A binder for this site has to cover nonpolar helical surface while accommodating the acidic side chains around it and a neighboring strand that carries an arginine. The target is a phage tail assembly chaperone protein (E, or 41 or 14) from Pseudomonadota, possibly one domain of it, and the binder is a nanobody.

Target sequence: MADEAETTSNPKIRTVPLDTPIIRGETKIESIQLRKPGGGELRGISLVQLGQLQADALHTLIPRISIPPLTKPEAMALEADDLLACGIEIGDFLLQNRRRTAAPEQ

Starting nanobody: QVQLVESGGGLVQAGGSLRLSCAASGFTNPILLMRWYRQAPGKEREWVAAIVVSLDQTYYADSVKGRFTISRDNAKNTVYLQMNSLKPEDTAVYYCNVLSRVDESTSKKYWGQGTQVTVSA

A model of the two together, with the target as the first chain:
């Protein structure tokens, strides 16, 4: 009835509908959720590259924050349109963090 | 009411050009991503091009790089697909797609009805 994949009630979680489902045997993953990354989950990843939607940065982060958890190969196999959709939500999380850290050295 | 209206499709000879338009209306929240897809008879729908609104960055499927250009008009919430050097294999129904925010944490995809592009040999 309802399209549960396109709705979330938690501002720290974003739902990304996939145009190309991820196939796991007989199961199709037609959407994923992305959690707002914590500082530890950003370890080893350039925030500039994430903000610029660079594939390498996105491929590294998505397995750490996706629900269900994607493997690295699955994240790397995301079609470009779906990868960009994920990147948009990740970038939006970074803007939220940027507001909180916009004046940290004052 | 959210609407996506494609236009500009038609019949063109190989090597020719067409410019598709997609007018987006009724969006009260930010548009995040504007995209073009196509579906040829008997084939699965495939992604063609995207523009990330906040970055004004464009992306293309390998099959259309160098021939197609996606662009947008900020003032009119309209996305375009300039298609040059058209080939018969570009024949398809072309769909506009928009990813838009619907509340502070939720986004939704919207699809147009499609416009037919036919490229004759």
């Amino acid at each position: 009835m309802a399209d549960e994949a396109e709705t979330t009630s938690n501002p720290k979680i974003r739902t990304v509908p996939l145009d190309t489902p991820i196939i796991r045997g007989e199961t199709k993953i037609e959407s994923i959720q992305l959690r707002k990354p914590g500082g530890g989950e950003l370890r080893g990843i350039s925030l500039v590259q994430l903000g610029q939607l660079q594939a390498d940065a996105l491929h590294t982060l998505i397995p750490r924050i996706s629900i269900p958890p994607l493997t690295k190969p699955e994240a790397m196999a995301l079609e470009a349109d779906d990868l960009l959709a994920c990147g948009i939500e990740i970038g939006d999380f970074l803007l939220q963090n940027r507001r909180r850290t916009a004046a940290p050295e004052q | 009411q959210v609407q996506l209206v494609e236009s500009g499709g038609g019949l063109v000879q190989a090597g020719g050009s067409l410019r598709l338009s997609c007018a987006a209306s009724g969006f009260t929240n930010p548009i995040l991503l504007m995209r073009w897809y196509r579906q040829a008879p008997g084939k699965e729908r495939e992604w063609v091009a995207a523009i990330v609104v906040s970055l004004d960055q464009t992306y293309y499927a390998d099959s259309v790089k160098g021939r197609f250009t996606i662009s947008r008009d900020n003032a009119k919430n309209t996305v375009y697909l300039q298609m040059n050097s058209l080939k018969p294999e570009d024949t398809a129904v072309y769909y506009c797609n928009v990813l838009s925010r619907v509340d502070e944490s939720t986004s939704k995809k919207y699809w147009g009805q499609g416009t037919q592009v036919t490229v004759s040999a």

Numbering is sequential along each chain, not an antibody scheme. All structures and outcomes here are computed, and no affinity has been measured. Each variant makes one replacement in the baseline, the best design so far, and is compared with it.

Arg101Glu reverses the charge of a CDR3 residue that forms salt bridges with the target's Glu89 and Asp92, close to its Arg14. My read of the prediction is a probable loss in affinity. The model finds no reliable pose, plausibly because a carboxylate now faces the acids that arginine paired with.

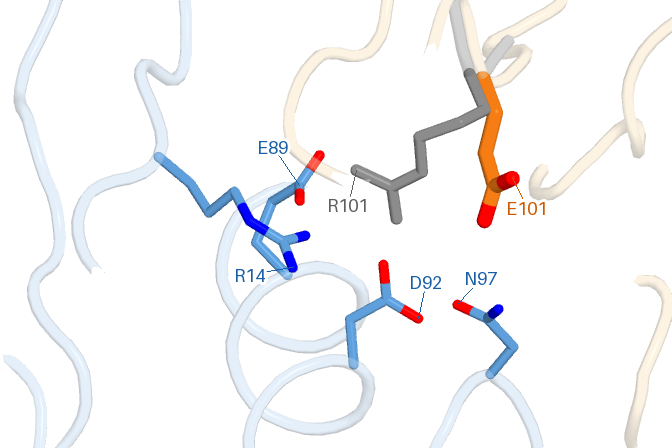
Arg101Glu near target Arg14, Glu89 and Asp92, with the old side chain gray, the new one orange and target residues blue. Dashes in these pictures mark polar contacts in a single prediction; some don't hold up in repeat predictions, and the text doesn't count them.

Leu32Val shortens a CDR1 side chain resting on target Ile88. With it in place, predicted binding is about the same as for the baseline. Valine only grazes Ile88, and the binder's Tyr37 loses its hydrogen bond to target Asp19, so neither contact seems decisive. Leucine stays.

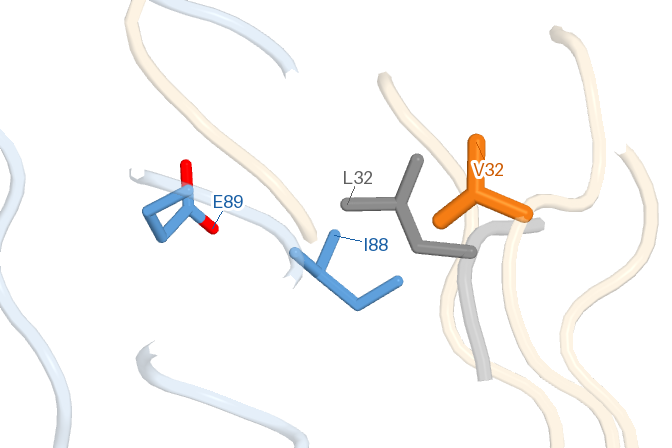
Leu32Val beside target Ile88 and Glu89.

Arg35His alters a CDR1 residue that brushes target Asp19 and Asp81. When it is introduced, the modelled complex is essentially no tighter or weaker. Histidine lies against Asp81, and the binder's Leu33 reaches target Leu84. The arginine's loose contacts appear replaceable, but with no gain it is retained.

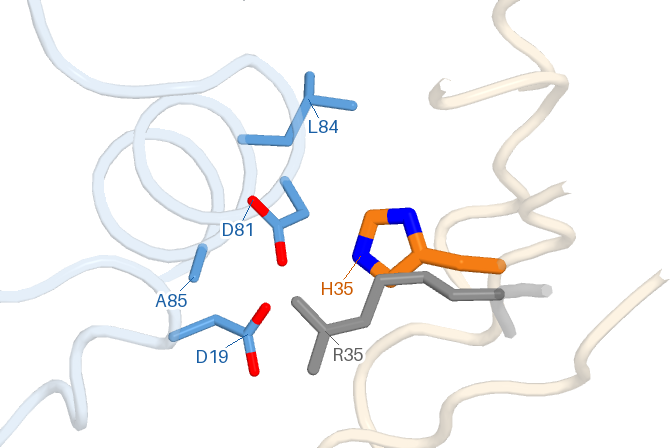
Arg35His with target Asp19, Asp81, Leu84 and Ala85.

Leu33Lys puts a charge at a CDR1 position with no steady target contact. If it is made, predicted binding is far poorer, and no dependable pose emerges. The position lies near target Leu84 and Ile88, where a lysine would probably shed water without finding a partner.

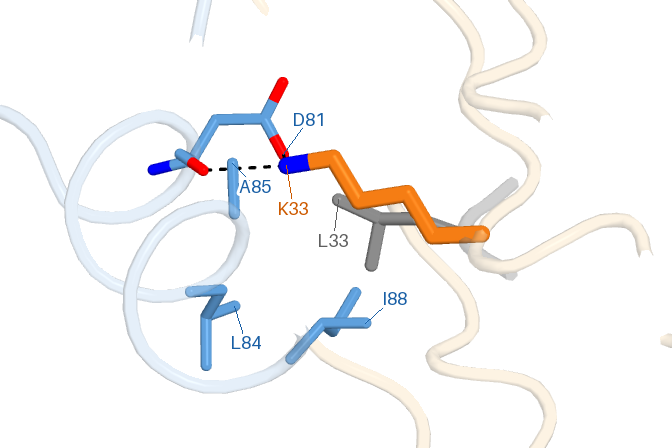
Leu33Lys near target Asp81, Leu84, Ala85 and Ile88.

Tyr59Leu removes a CDR2 ring that sits against target Leu84. For this variant, predicted association is disfavored relative to the baseline. The model cannot place the binder with confidence, which suggests that hydrophobicity alone is insufficient and that the reach or flat face of a ring matters.

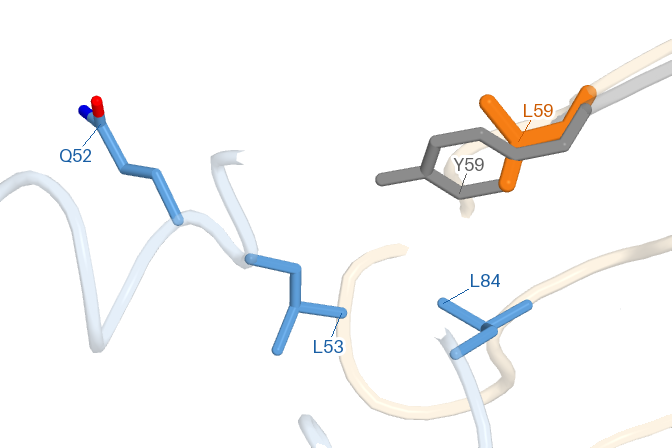
Tyr59Leu with target Gln52, Leu53 and Leu84.

Ser107Gln lengthens a CDR3 residue that hydrogen bonds to target Glu89. Here I read the prediction as a probable gain in affinity. Glutamine keeps that bond, adds one to the backbone of target Ala85, and lies against Val16 and Glu89, while its own backbone pairs with that of target Thr15. It seems long enough to link the target's strand and helix.

Elsewhere, binder Leu33 meets target Leu84, binder Leu99 meets Ala85, and binder Arg35 bonds to the Asp81 backbone, although the Tyr37 bond to Asp19 goes. Gln107 enters the baseline.

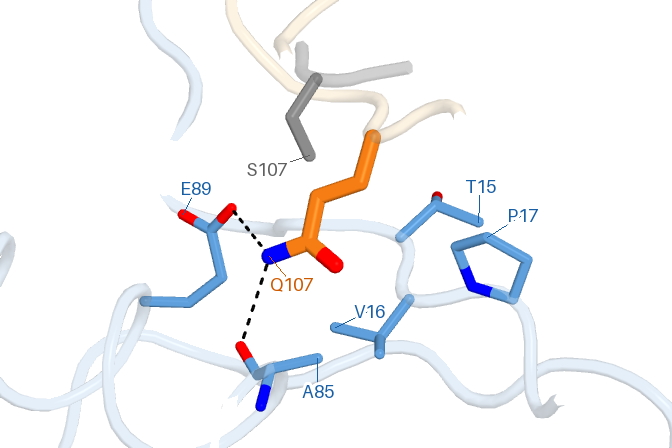
Ser107Gln among target Thr15, Val16, Pro17, Ala85 and Glu89.

Arg101Leu removes the charge that pairs with target Glu89 and Asp92. With leucine in place, modelled binding is weaker than for the baseline. It makes only glancing contact with target Glu89 and Arg100. Binder Pro30 now rests on Arg100, and binder Arg35 loses its bond to the Asp81 backbone. Taken with the glutamate variant, this implies that the salt bridges outweigh any repulsion from target Arg14.

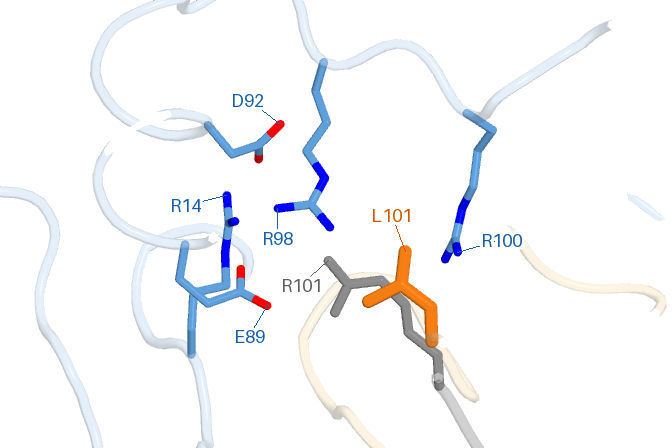
Arg101Leu with target Arg14, Glu89, Asp92 and Arg100.

Tyr59Trp enlarges the ring that covers target Leu84 and, in this baseline, hydrogen bonds to the backbone of target Gln52. When it is introduced, the predicted complex is tighter. The hydrogen bond disappears, but the indole spans both Leu53 and Leu84 of the target. Broader nonpolar cover probably more than repays the lost bond. Trp59 is carried forward.

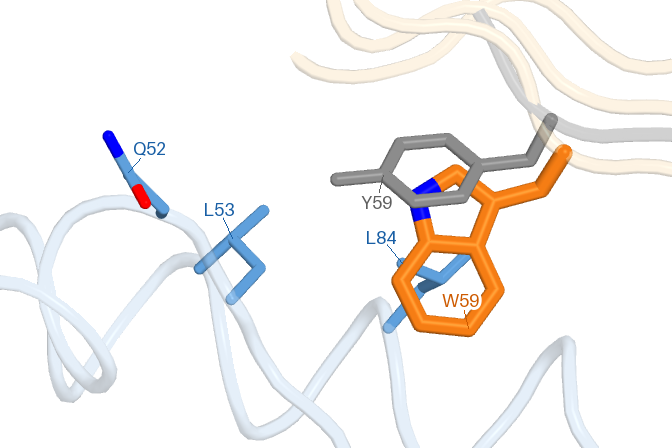
Tyr59Trp beside target Gln52, Leu53 and Leu84.

Glu104Gly strips the side chain from a CDR3 residue that now just skims target Pro11 and Arg14. If it is made, binding is expected to be better. Glycine skims the same residues, while binder Val52 gains contact with target Ile88. The local contacts do not explain the gain, though glycine may let the loop bend more comfortably. Gly104 joins the baseline.

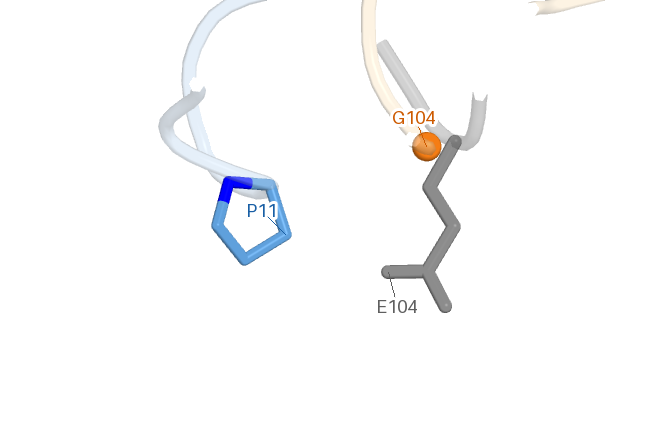
Glu104Gly near target Pro11.

Val52Met extends a CDR2 side chain lying against target Ile88. For the binder carrying it, predicted association is favored over the baseline. Methionine has the same partner, and binder Gln57 loses a hydrogen bond to the backbone of target Gln52. No new contact accounts for the result, but a longer, flexible side chain may fit this nonpolar surface more closely. Met52 is kept.

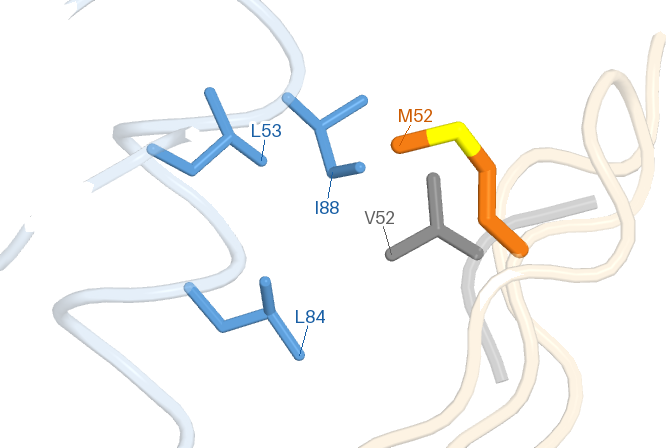
Val52Met with target Leu53, Leu84 and Ile88.

Thr106Asn changes a CDR3 residue nestled against target Thr15. My reading of the model is that affinity probably falls. Asparagine hydrogen bonds to Thr15 in place of the packing, and binder Gln107 picks up target Pro17. An exposed hydrogen bond may be worth less than the fit of threonine, whose branched side chain also suits an extended backbone.

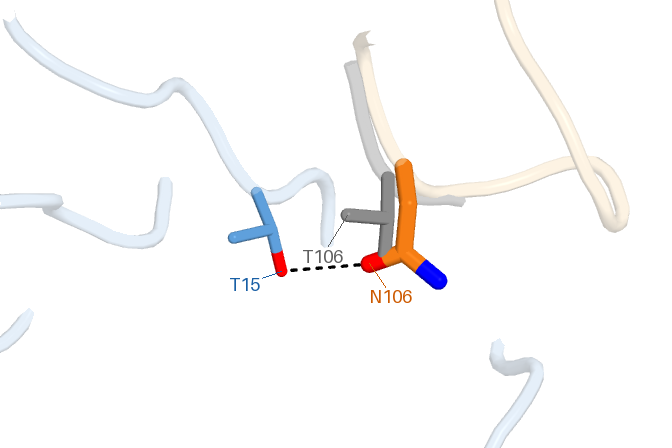
Thr106Asn next to target Thr15.

Trp59Phe shrinks the ring spanning target Leu53 and Leu84. With phenylalanine there, computed binding is about level with the baseline. The ring keeps only Leu84, but binder Met52 takes up contact with Leu53, which may compensate. Every aromatic residue tried here appears workable, unlike leucine. Tryptophan remains.

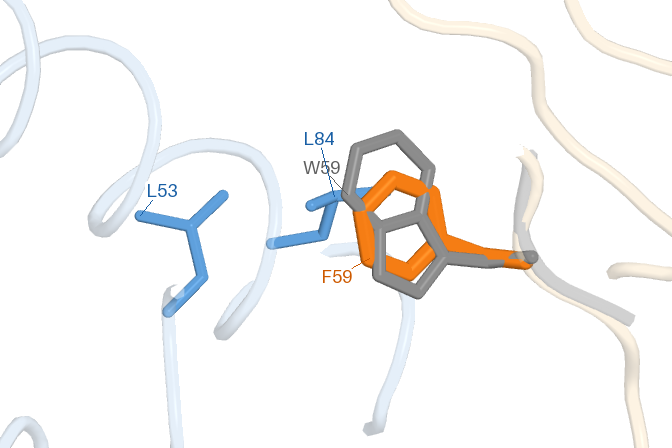
Trp59Phe against target Leu53 and Leu84.

Gly104Thr restores a side chain at a position in faint contact with target Arg14. When it is introduced, the modelled complex is weaker. The contact is just as faint and offers no explanation. Since glycine outperforms both glutamate and threonine, backbone freedom is the likelier requirement.

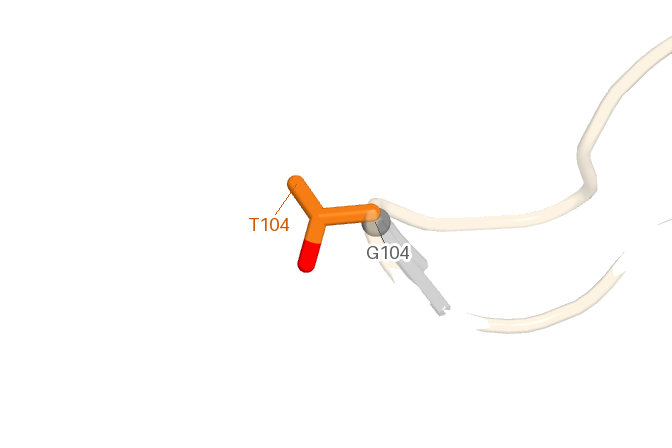
Gly104Thr, with no target residue close enough to be drawn.

Gln107Ser returns to the starting residue, removing the side chain that touches target Val16, Ala85 and Glu89 from a position that also pairs with the Thr15 backbone. If it is made, predicted binding is far poorer, with no trustworthy pose. Serine is presumably too short to bridge strand and helix. It does support a pose in the starting design, so its cost may depend on the replacements adopted since.

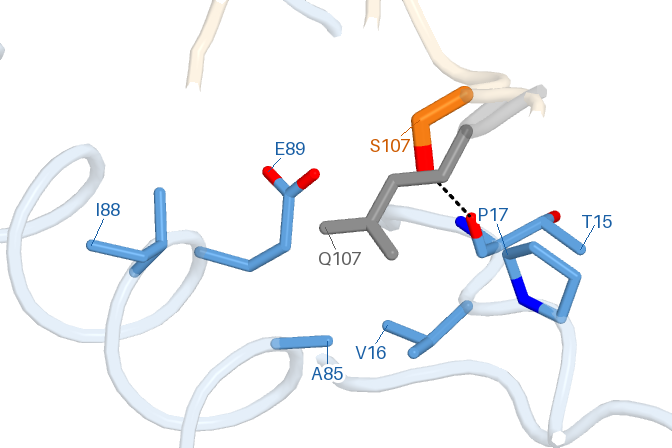
Gln107Ser among target Thr15, Val16, Ala85 and Glu89.

Leu33Trp adds bulk at a position that now lies against target Leu84 and Ile88. For this variant, predicted association is strongly disfavored relative to the baseline. No convincing pose is found, perhaps because the indole cannot fit. Together with the lysine result, this points to a space that needs a nonpolar side chain of moderate size.

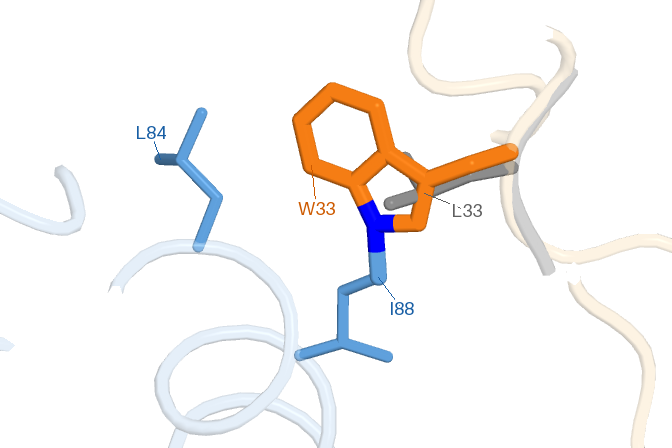
Leu33Trp beside target Leu84 and Ile88.

Asp103Gly removes a CDR3 carboxylate that has no lasting contact with the target. I read the prediction as probably no real difference in affinity. Glycine makes no lasting contact either, so the benefit of glycine at 104 does not seem to extend to its neighbor. Aspartate stays.

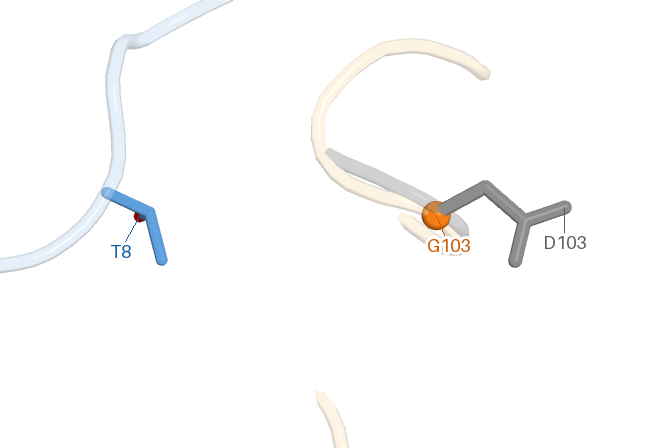
Asp103Gly near target Thr8.

Lys109Arg exchanges the base in a CDR3 salt bridge with target Asp19. With arginine in place, predicted binding roughly matches the baseline. The bridge persists, and the side chain also leans on target Pro17 and Asp19. The shared positive charge probably matters more than this extra packing, and lysine is retained.

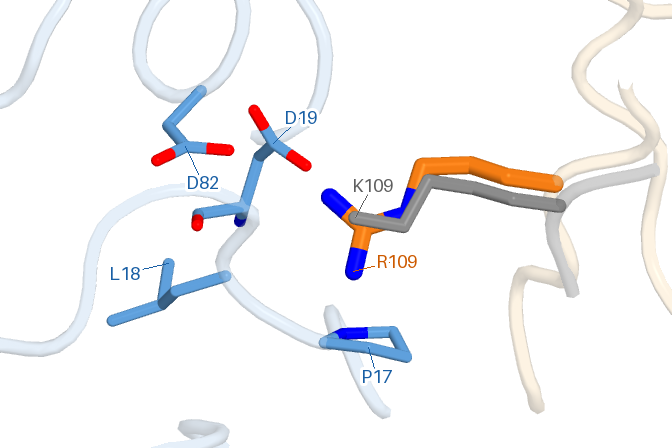
Lys109Arg with target Pro17, Leu18, Asp19 and Asp82.

Leu32Tyr places a ring at the CDR1 position resting on target Ile88. When it is introduced, the predicted complex is weaker. Tyrosine still lies on Ile88, so the contacts leave the loss unexplained. As valine is tolerated, the ring's bulk or its hydroxyl may be the difficulty.

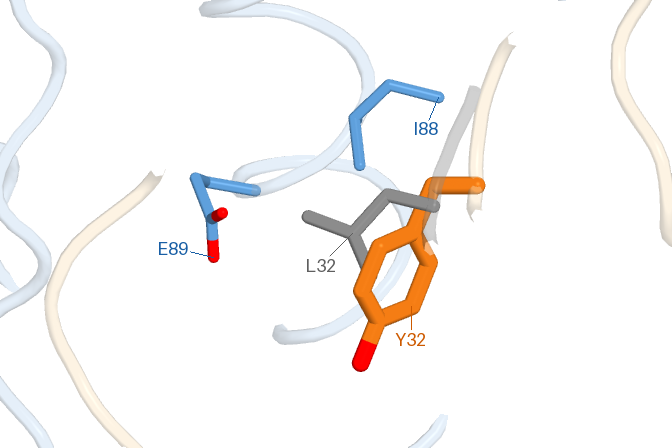
Leu32Tyr beside target Ile88 and Glu89.

The best design overall combines Val52Met, Tyr59Trp, Glu104Gly and Ser107Gln. Its modelled interface is confident, and it is predicted to bind far better than the starting nanobody.

Final nanobody: QVQLVESGGGLVQAGGSLRLSCAASGFTNPILLMRWYRQAPGKEREWVAAIMVSLDQTWYADSVKGRFTISRDNAKNTVYLQMNSLKPEDTAVYYCNVLSRVDGSTQKKYWGQGTQVTVSA

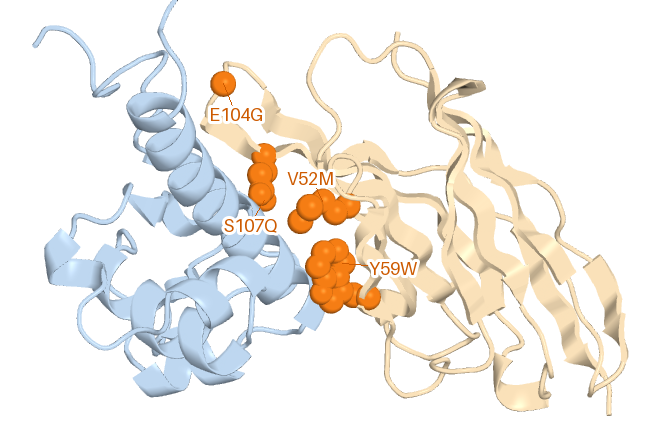
The final complex, with the target pale blue, the binder pale orange and side chains that differ from the start as orange spheres.

For the target's nonpolar patch of Leu53, Leu84 and Ile88, the predictions favor an aromatic residue at binder position 59 (tryptophan, or phenylalanine alongside Met52), methionine at 52, leucine at 33, and leucine or valine at 32. Framework Tyr37 and Trp47 against target Asp81, and Leu99 against Ala85, complete the helical contact, though none of them is varied here.

In CDR3, the predictions favor glutamine at 107 to join the target's strand to its helix, threonine at 106, and glycine at 104, with the backbones of Ser105 and Gln107 pairing with target Thr15. They also favor arginine at 101 facing target Glu89, while either lysine or arginine serves at 109 opposite Asp19. They argue against lysine or tryptophan at 33, tyrosine at 32, leucine at 59, an acidic or nonpolar residue at 101, glutamate or threonine at 104, asparagine at 106 and, especially, shortening Gln107 to serine.